# Substitutions in a nanobody against an LSM domain-containing protein

The target, an LSM domain-containing protein from Bacillota (possibly one domain of it): MTERELFDCLGKNVKIIFKDGQILEGFCEGFDTENDNAPRKASIDIRQKNSSHCVVAFADEIEKIELTDN

The starting nanobody: QVQLVESGGGLVQAGGSLRLSCAVSGRISSSRSVGWFRQAPGKEREFVATIFWSLSTALYADSVKGRFTISRDTAKNMVFLQMNSLKIEDTALYYCAVASTPYNILFDEEEDYGYWGQGTQVTVSS

Predicted structure:
């Protein structure tokens, strides 16, 4: 996935399909550019429903992102 | 069978950094999550962070996000926790754990983990 495609997820509910087939659903509450990360890869922050925990997913591990309702 | 040995704990001043290591003996399937939990005196063991064995994608407790980074080295069969900007409330016994099942989920509850290390102590002083 490109950095722009990740940025476009910000503020939206998404379903992420990883390149190894793993799946994650949640609200994209954050975005970091490759220059802001260590490692130097763009990432998004995903909040799963009713979770006090946050997922950091990297652009080069994502196969596709689908927008979801609610 | 999977056996886990944590190391890298110690005494550190608030604002400091530590890097924990977890050596895993045995095979870890690519779809398992491997994570860190911690237990402060008189408290229940709580989730810290977990990572897919096959990816860098990880789940963090809100209390540590932005300060801690979980990583793994599949060639060395190791998992790491880089802890920066440490606070007194980070004082705990830190456990490495491997999920019981190979589901495609980053597990954040201790009941989902079947293999545990003995723990390494982290003590943060003011």
């Amino acid at each position: 996935m490109t950095e722009r495609e990740l940025f476009d997820c910000l503020g939206k509910n998404v379903k992420i399909i990883f390149k190894d087939g793993q799946i994650l659903e949640g609200f994209c509450e954050g975005f970091d550019t490759e220059n802001d990360n260590a490692p130097r890869k763009a990432s998004i922050d995903i909040r799963q429903k009713n979770s006090s925990h946050c997922v950091v997913a990297f652009a080069d591990e994502i196969e596709k992102i689908e927008l979801t309702d609610n | 069978q999977v056996q886990l040995v944590e190391s890298g704990g110690g005494l550190v001043q608030a604002g400091g950094s530590l890097r924990l290591s977890c050596a895993v003996s045995g095979r870890i399937s690519s779809s398992r999550s491997v994570g860190w939990f911690r237990q402060a005196p008189g408290k229940e063991r709580e989730f810290v962070a977990t990572i897919f064995w096959s990816l860098s994608t990880a789940l963090y407790a809100d209390s540590v996000k932005g300060r801690f980074t979980i990583s793994r080295d599949t060639a060395k069969n190791m998992v790491f926790l880089q802890m920066n900007s440490l606070k007194i409330e980070d004082t705990a016994l830190y456990y490495c754990a491997v999920a019981s099942t190979p589901y495609n989920i980053l597990f954040d509850e201790e009941e989902d983990y079947g293999y545990w290390g003995q723990g390494t102590q982290v003590t943060v002083s003011s």

The site lies mainly on the target's strands, including Phe18, Gln22 and the stretch from His53 to Phe58, with loop residue Asp20 and helical Glu61 alongside. The binder's CDR2 and adjoining framework run along that stretch, pairing backbones with the target's Cys54 and Val56. Binder Asp62 and Lys65 form salt bridges to target Arg47 and Asp45, respectively, and CDR3 adds side-chain contacts. Numbering is sequential along each chain, not by an antibody scheme.

Every structure and effect described here comes from computation, not measurement. Each mutant alters the binder and is compared with the working design, the best one so far.

## Serine 56 to arginine, alanine 58 to arginine

What do two arginines do in CDR2?

Prediction: The pair is computed to be unfavorable. Ser56 packs on target Phe58 and hydrogen-bonds to Glu61, while Ala58 pairs backbones with target Val56. The mutant cannot be placed reliably. Long, charged side chains may crowd this close approach, though neither can be blamed alone.

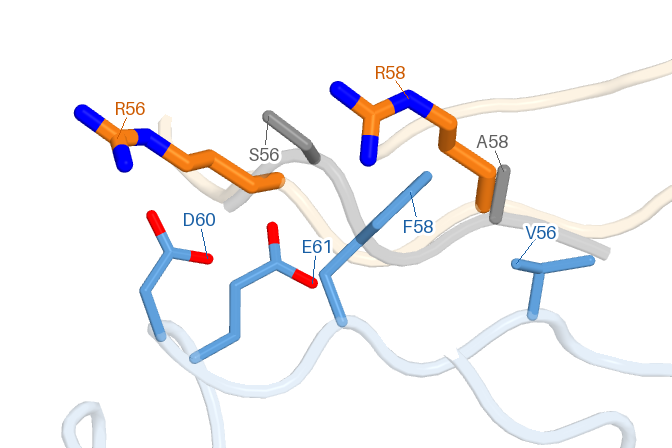
Serine 56 and alanine 58 to arginine near target Val56, Phe58 and Glu61, with old side chains gray, new ones orange and target residues blue. Here and below, any dashes link polar atoms that lie close in one sampled model; the text counts only contacts that most of the models share.

## Threonine 57 to isoleucine

How does a nonpolar residue fare at this CDR2 position?

Prediction: This substitution is predicted to be harmful. Thr57 packs on target Phe18 and Ala57 and hydrogen-bonds to Glu61 through both backbone and side chain. Isoleucine yields no dependable pose, plausibly because it lacks the hydroxyl that suits the carboxylate.

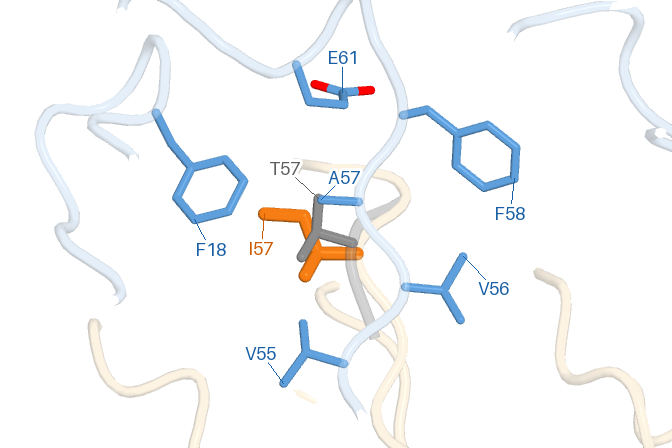
Threonine 57 to isoleucine near target Phe18, Ala57 and Glu61.

## Leucine 59 to phenylalanine, leucine 106 to isoleucine

What follows from replacing a leucine in both CDR2 and CDR3?

Prediction: Together they are computed to be unfavorable. Leu59 lies against target His53, Cys54 and Val55, and Leu106 also meets Val55. The mutant's position is uncertain; a rigid ring or altered branching might disturb this shared patch.

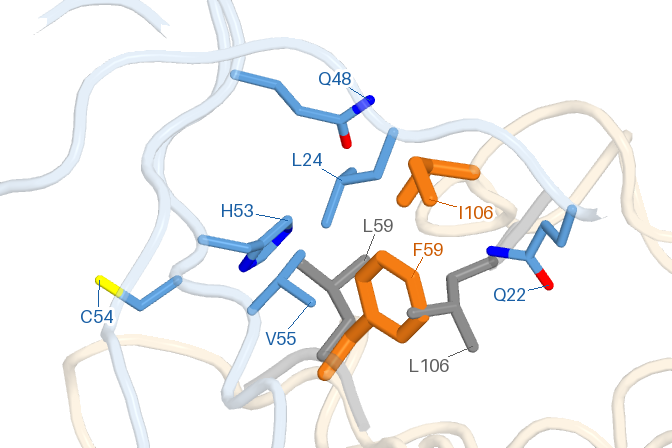
Leucine 59 to phenylalanine and leucine 106 to isoleucine near target Gln48, His53 and Val55.

## Leucine 55 to glycine, leucine 59 to tryptophan

What if one CDR2 side chain shrinks while another grows?

Prediction: The combination is predicted to be harmful. Glycine removes the side chain resting on target Phe18, Asp20 and Glu61, and tryptophan adds bulk where Leu59 meets target His53 to Val55. No reliable arrangement emerges to show which matters.

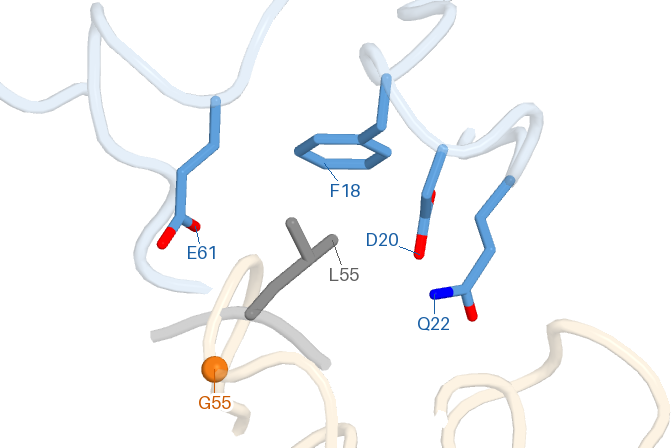
Leucine 55 to glycine, overlaid on the earlier design's pose, near target Phe18, Asp20 and Glu61.

## Leucine 55 to glycine

What does the glycine do alone?

Prediction: It is predicted to be harmless, with no real gain. Gly55 only grazes target Glu61, so the leucine's packing appears dispensable. That points to tryptophan 59 as the previous mutant's problem. The starting sequence remains the working design.

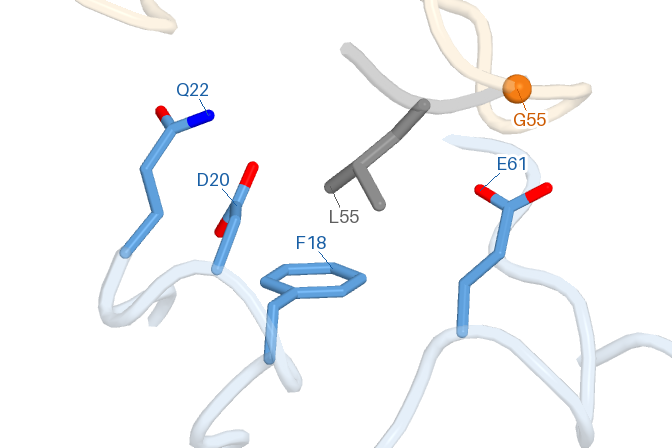
Leucine 55 to glycine near target Phe18, Asp20 and Glu61.

## Serine 56 to histidine, leucine 59 to methionine

How does CDR2 respond to this pair?

Prediction: The result is computed to be favorable, and both substitutions enter the working design. His56 keeps serine's contact with target Phe58 and its hydrogen bonds to Glu61, and now packs against Glu61 too. Met59 retains target His53 and Val55 but leaves Cys54. The ring's extra surface or methionine's flexibility could account for the gain.

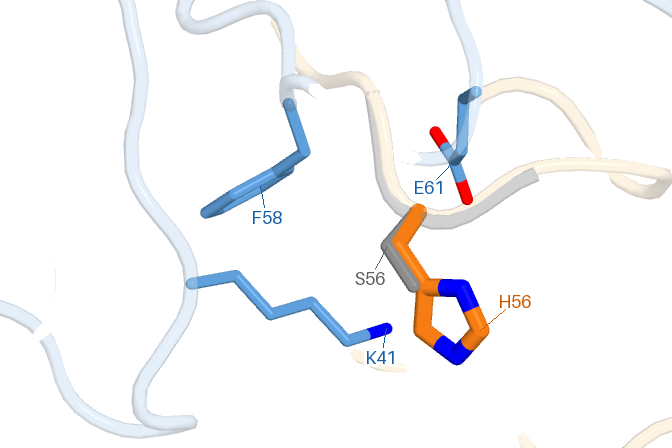
Serine 56 to histidine near target Lys41, Phe58 and Glu61.

## Phenylalanine 52 to glutamine, leucine 55 to aspartate

What happens when two CDR2 residues turn polar?

Prediction: This is predicted to be very harmful. Phe52 had rested on target Gln22, and Leu55 by target Phe18, Asp20 and Glu61; the mutant has no trustworthy pose. Repulsion between Asp55 and those two acids is plausible, although glutamine may contribute.

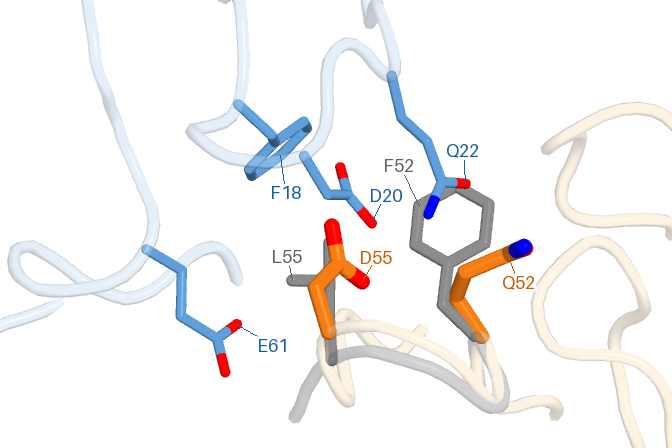
Leucine 55 to aspartate and phenylalanine 52 to glutamine, overlaid on the earlier design's pose, near target Asp20, Gln22 and Glu61.

## Phenylalanine 52 to tyrosine

What does a hydroxyl on this CDR2 ring change?

Prediction: The substitution is computed to be neutral and is not kept. Tyr52 still packs on target Gln22 and adds a hydrogen bond to it. That bond may merely replace one with water.

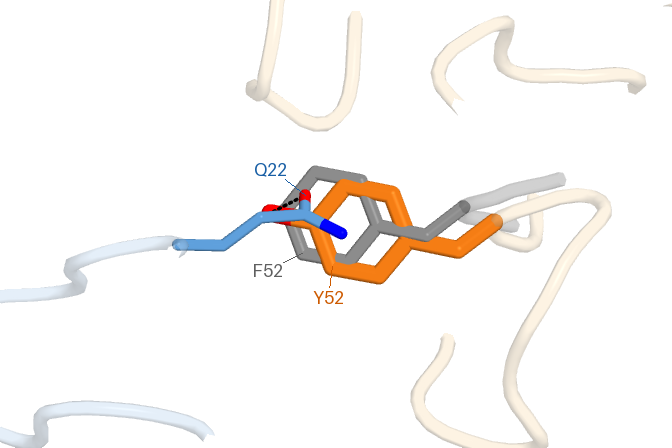
Phenylalanine 52 to tyrosine beside target Gln22.

## Alanine 58 to asparagine

How does a small amide fare here in CDR2?

Prediction: It is computed to be strongly unfavorable. Ala58 pairs backbones with target Val56, whereas the mutant cannot be positioned with confidence. A larger, polar side chain may disrupt the strand pairing, which also fits the earlier result involving arginine here.

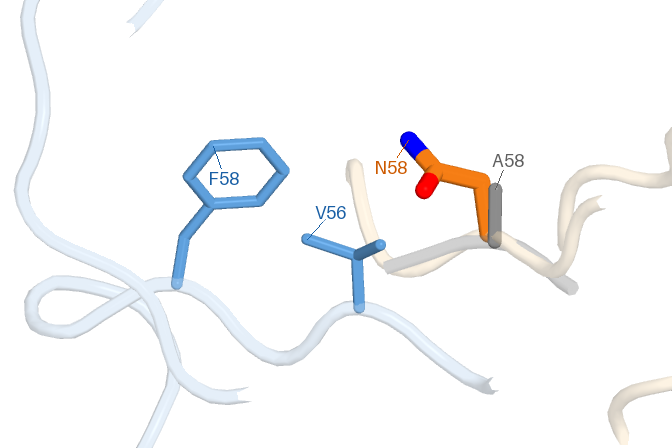
Alanine 58 to asparagine near target Val56 and Phe58.

## Aspartate 108 to tyrosine

What comes of trading a CDR3 charge for a ring?

Prediction: The trade is predicted to be helpful and joins the working design. Asp108 both hydrogen-bonds to and packs on target His53; Tyr108 only packs. A broad aromatic face may suit the histidine better, and shedding a negative charge may also help against this acidic target.

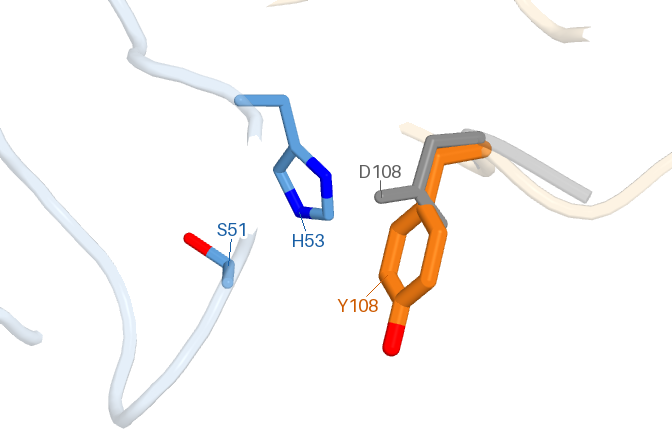
Aspartate 108 to tyrosine near target Ser51 and His53.

## Phenylalanine 107 to asparagine

What is the effect of a smaller, polar neighbor in CDR3?

Prediction: Asn107 is computed to be favorable and is carried forward. Neither side chain holds a steady target contact, so direct contacts do not explain it. Elsewhere, binder His56 gains target Pro39, Ile105 gains target Phe18 and Leu106 gains target Gln48, while binder Asn104 loses target Gln22. The loop may have settled differently.

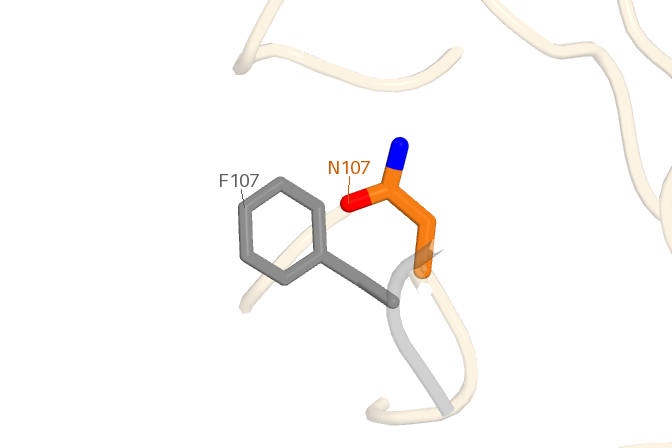
Phenylalanine 107 to asparagine, with no target residue close enough to be drawn.

## Threonine 57 to aspartate, leucine 106 to phenylalanine

How do an acid in CDR2 and a ring in CDR3 combine?

Prediction: They are predicted to be severely harmful, leaving the pose unresolved. Thr57 had hydrogen-bonded to target Glu61, which aspartate would likely repel. Phenylalanine might also fit poorly where Leu106 meets target Gln48; the effects cannot be separated.

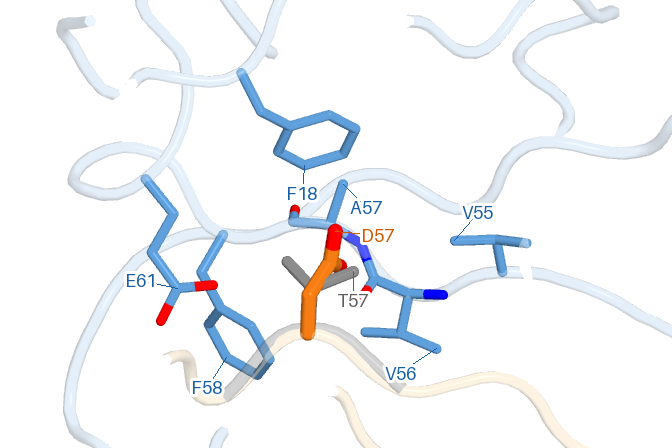
Threonine 57 to aspartate, overlaid on the earlier design's pose, near target Phe18, Ala57 and Glu61.

## Methionine 59 to tyrosine

What does tyrosine alone do at this CDR2 position?

Prediction: The effect is computed to be highly unfavorable. Met59 fits against target His53 and Val55, but Tyr59 gives no convincing complex. With the earlier phenylalanine and tryptophan mutants, this suggests the space accepts aliphatic chains and excludes rings.

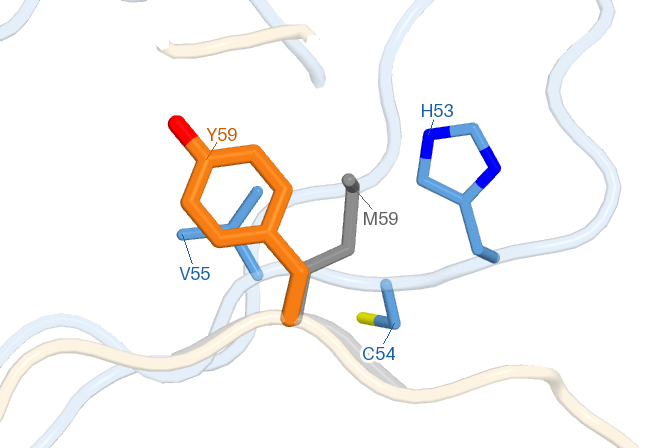
Methionine 59 to tyrosine near target His53, Cys54 and Val55.

## Leucine 106 to histidine

How does a polar ring compare with leucine in CDR3?

Prediction: Histidine is predicted to be markedly harmful. Packing on target Gln48 gives way to a hydrogen bond, and binder Tyr103 gains contact with target Gln22. These contacts do not readily explain so large a loss, though leucine's shape or nonpolar character may matter.

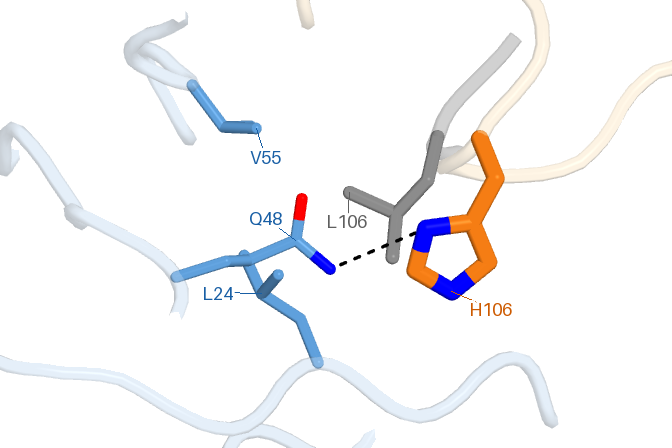
Leucine 106 to histidine near target Leu24, Gln48 and Val55.

## Phenylalanine 52 to methionine, leucine 55 to phenylalanine

What if CDR2's aromatic ring moves from one position to another?

Prediction: The pair is predicted to be helpful, and the working design takes both. Leu55 by now packs only on target Glu61, whereas Phe55 also covers Phe18 and Asp20. Met52 gives up firm packing on target Gln22 and just brushes it, Phe18 and Asp20. The new ring may fill the patch better, or methionine may make room; neither is tested alone.

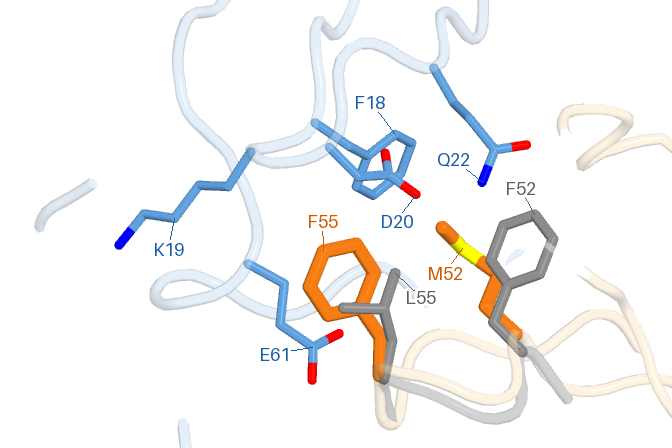
Leucine 55 to phenylalanine and phenylalanine 52 to methionine near target Phe18, Asp20, Gln22 and Glu61.

## Tyrosine 103 to arginine

What does a positive charge do here in CDR3?

Prediction: Arginine is predicted to be harmless but no better, so tyrosine stays. Both only skim target Gln22, probably too peripheral a contact to matter.

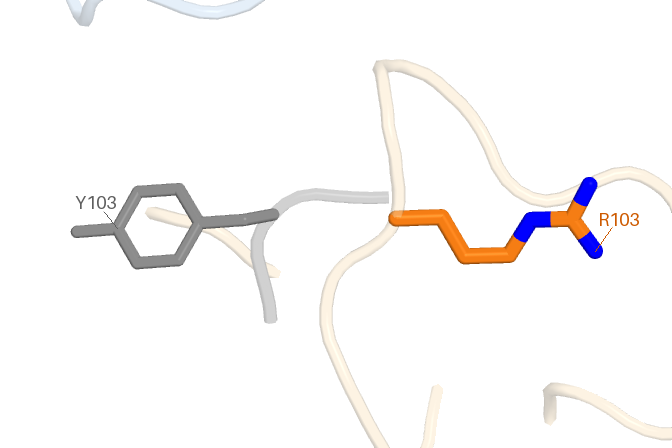
Tyrosine 103 to arginine, with the old binder overlaid on the new pose and no target residue close enough to be drawn.

## Phenylalanine 55 to tyrosine

What does a hydroxyl do on this CDR2 ring?

Prediction: It is computed to be unfavorable, and Phe55 is retained. Tyr55 keeps the packing on target Phe18, Asp20 and Glu61 and adds a hydrogen bond to Asp20's backbone. That bond may not repay the cost of removing water from the hydroxyl.

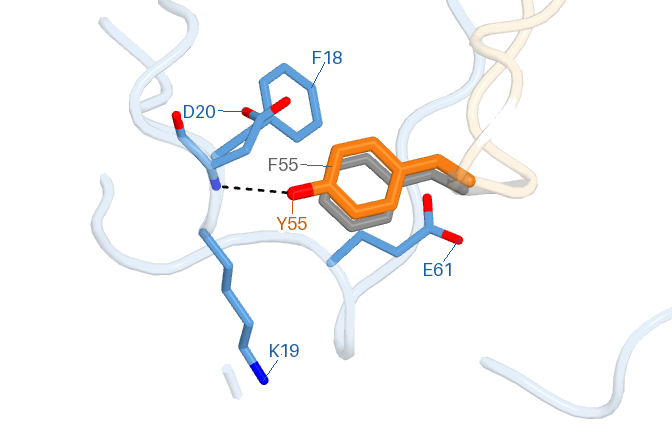
Phenylalanine 55 to tyrosine near target Phe18, Lys19, Asp20 and Glu61.

## The resulting design

The best design overall carries Met52, Phe55, His56, Met59, Asn107 and Tyr108: QVQLVESGGGLVQAGGSLRLSCAVSGRISSSRSVGWFRQAPGKEREFVATIMWSFHTAMYADSVKGRFTISRDTAKNMVFLQMNSLKIEDTALYYCAVASTPYNILNYEEEDYGYWGQGTQVTVSS

It is computed to be far more favorable than the start, with a confidently modelled interface.

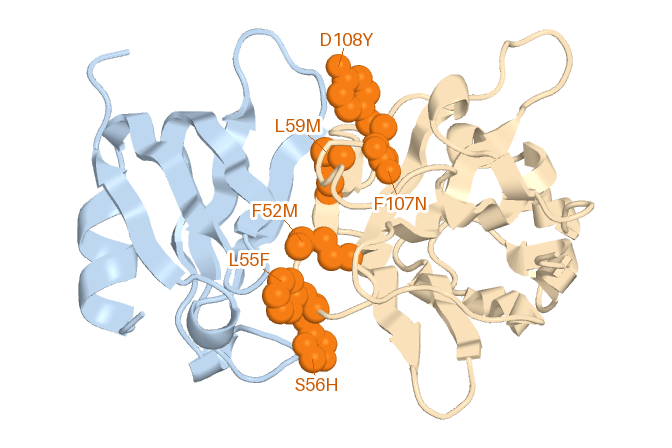
The whole final complex, with the target pale blue, the binder pale orange and side chains that differ from the start as orange spheres.

## What this target wants from a binder

The predictions favor a CDR2 lying closely along the target's strand. Binder Ala58 and Tyr60 pair backbones with target Val56 and Cys54, and binder Asp62 and Lys65 keep their salt bridges, although those three framework positions are never varied. Position 58 appears to need a small side chain. Position 57 favors threonine, which packs on target Phe18 while hydrogen-bonding to Glu61.

Around this core, the predictions favor histidine at binder position 56 together with flexible methionine at 59, and phenylalanine at 55 together with methionine at 52. In CDR3, Ile105 packs on target Phe18, tyrosine at 108 suits target His53, and leucine at 106 and asparagine at 107 are preferred for less direct reasons.

They argue against aromatic rings at 59, larger residues at 58, isoleucine at 57, histidine at 106 and, less certainly, acids facing target Asp20 and Glu61. An extra hydrogen bond is no assurance of a predicted gain: those added at 52, 55 and 106 bring none.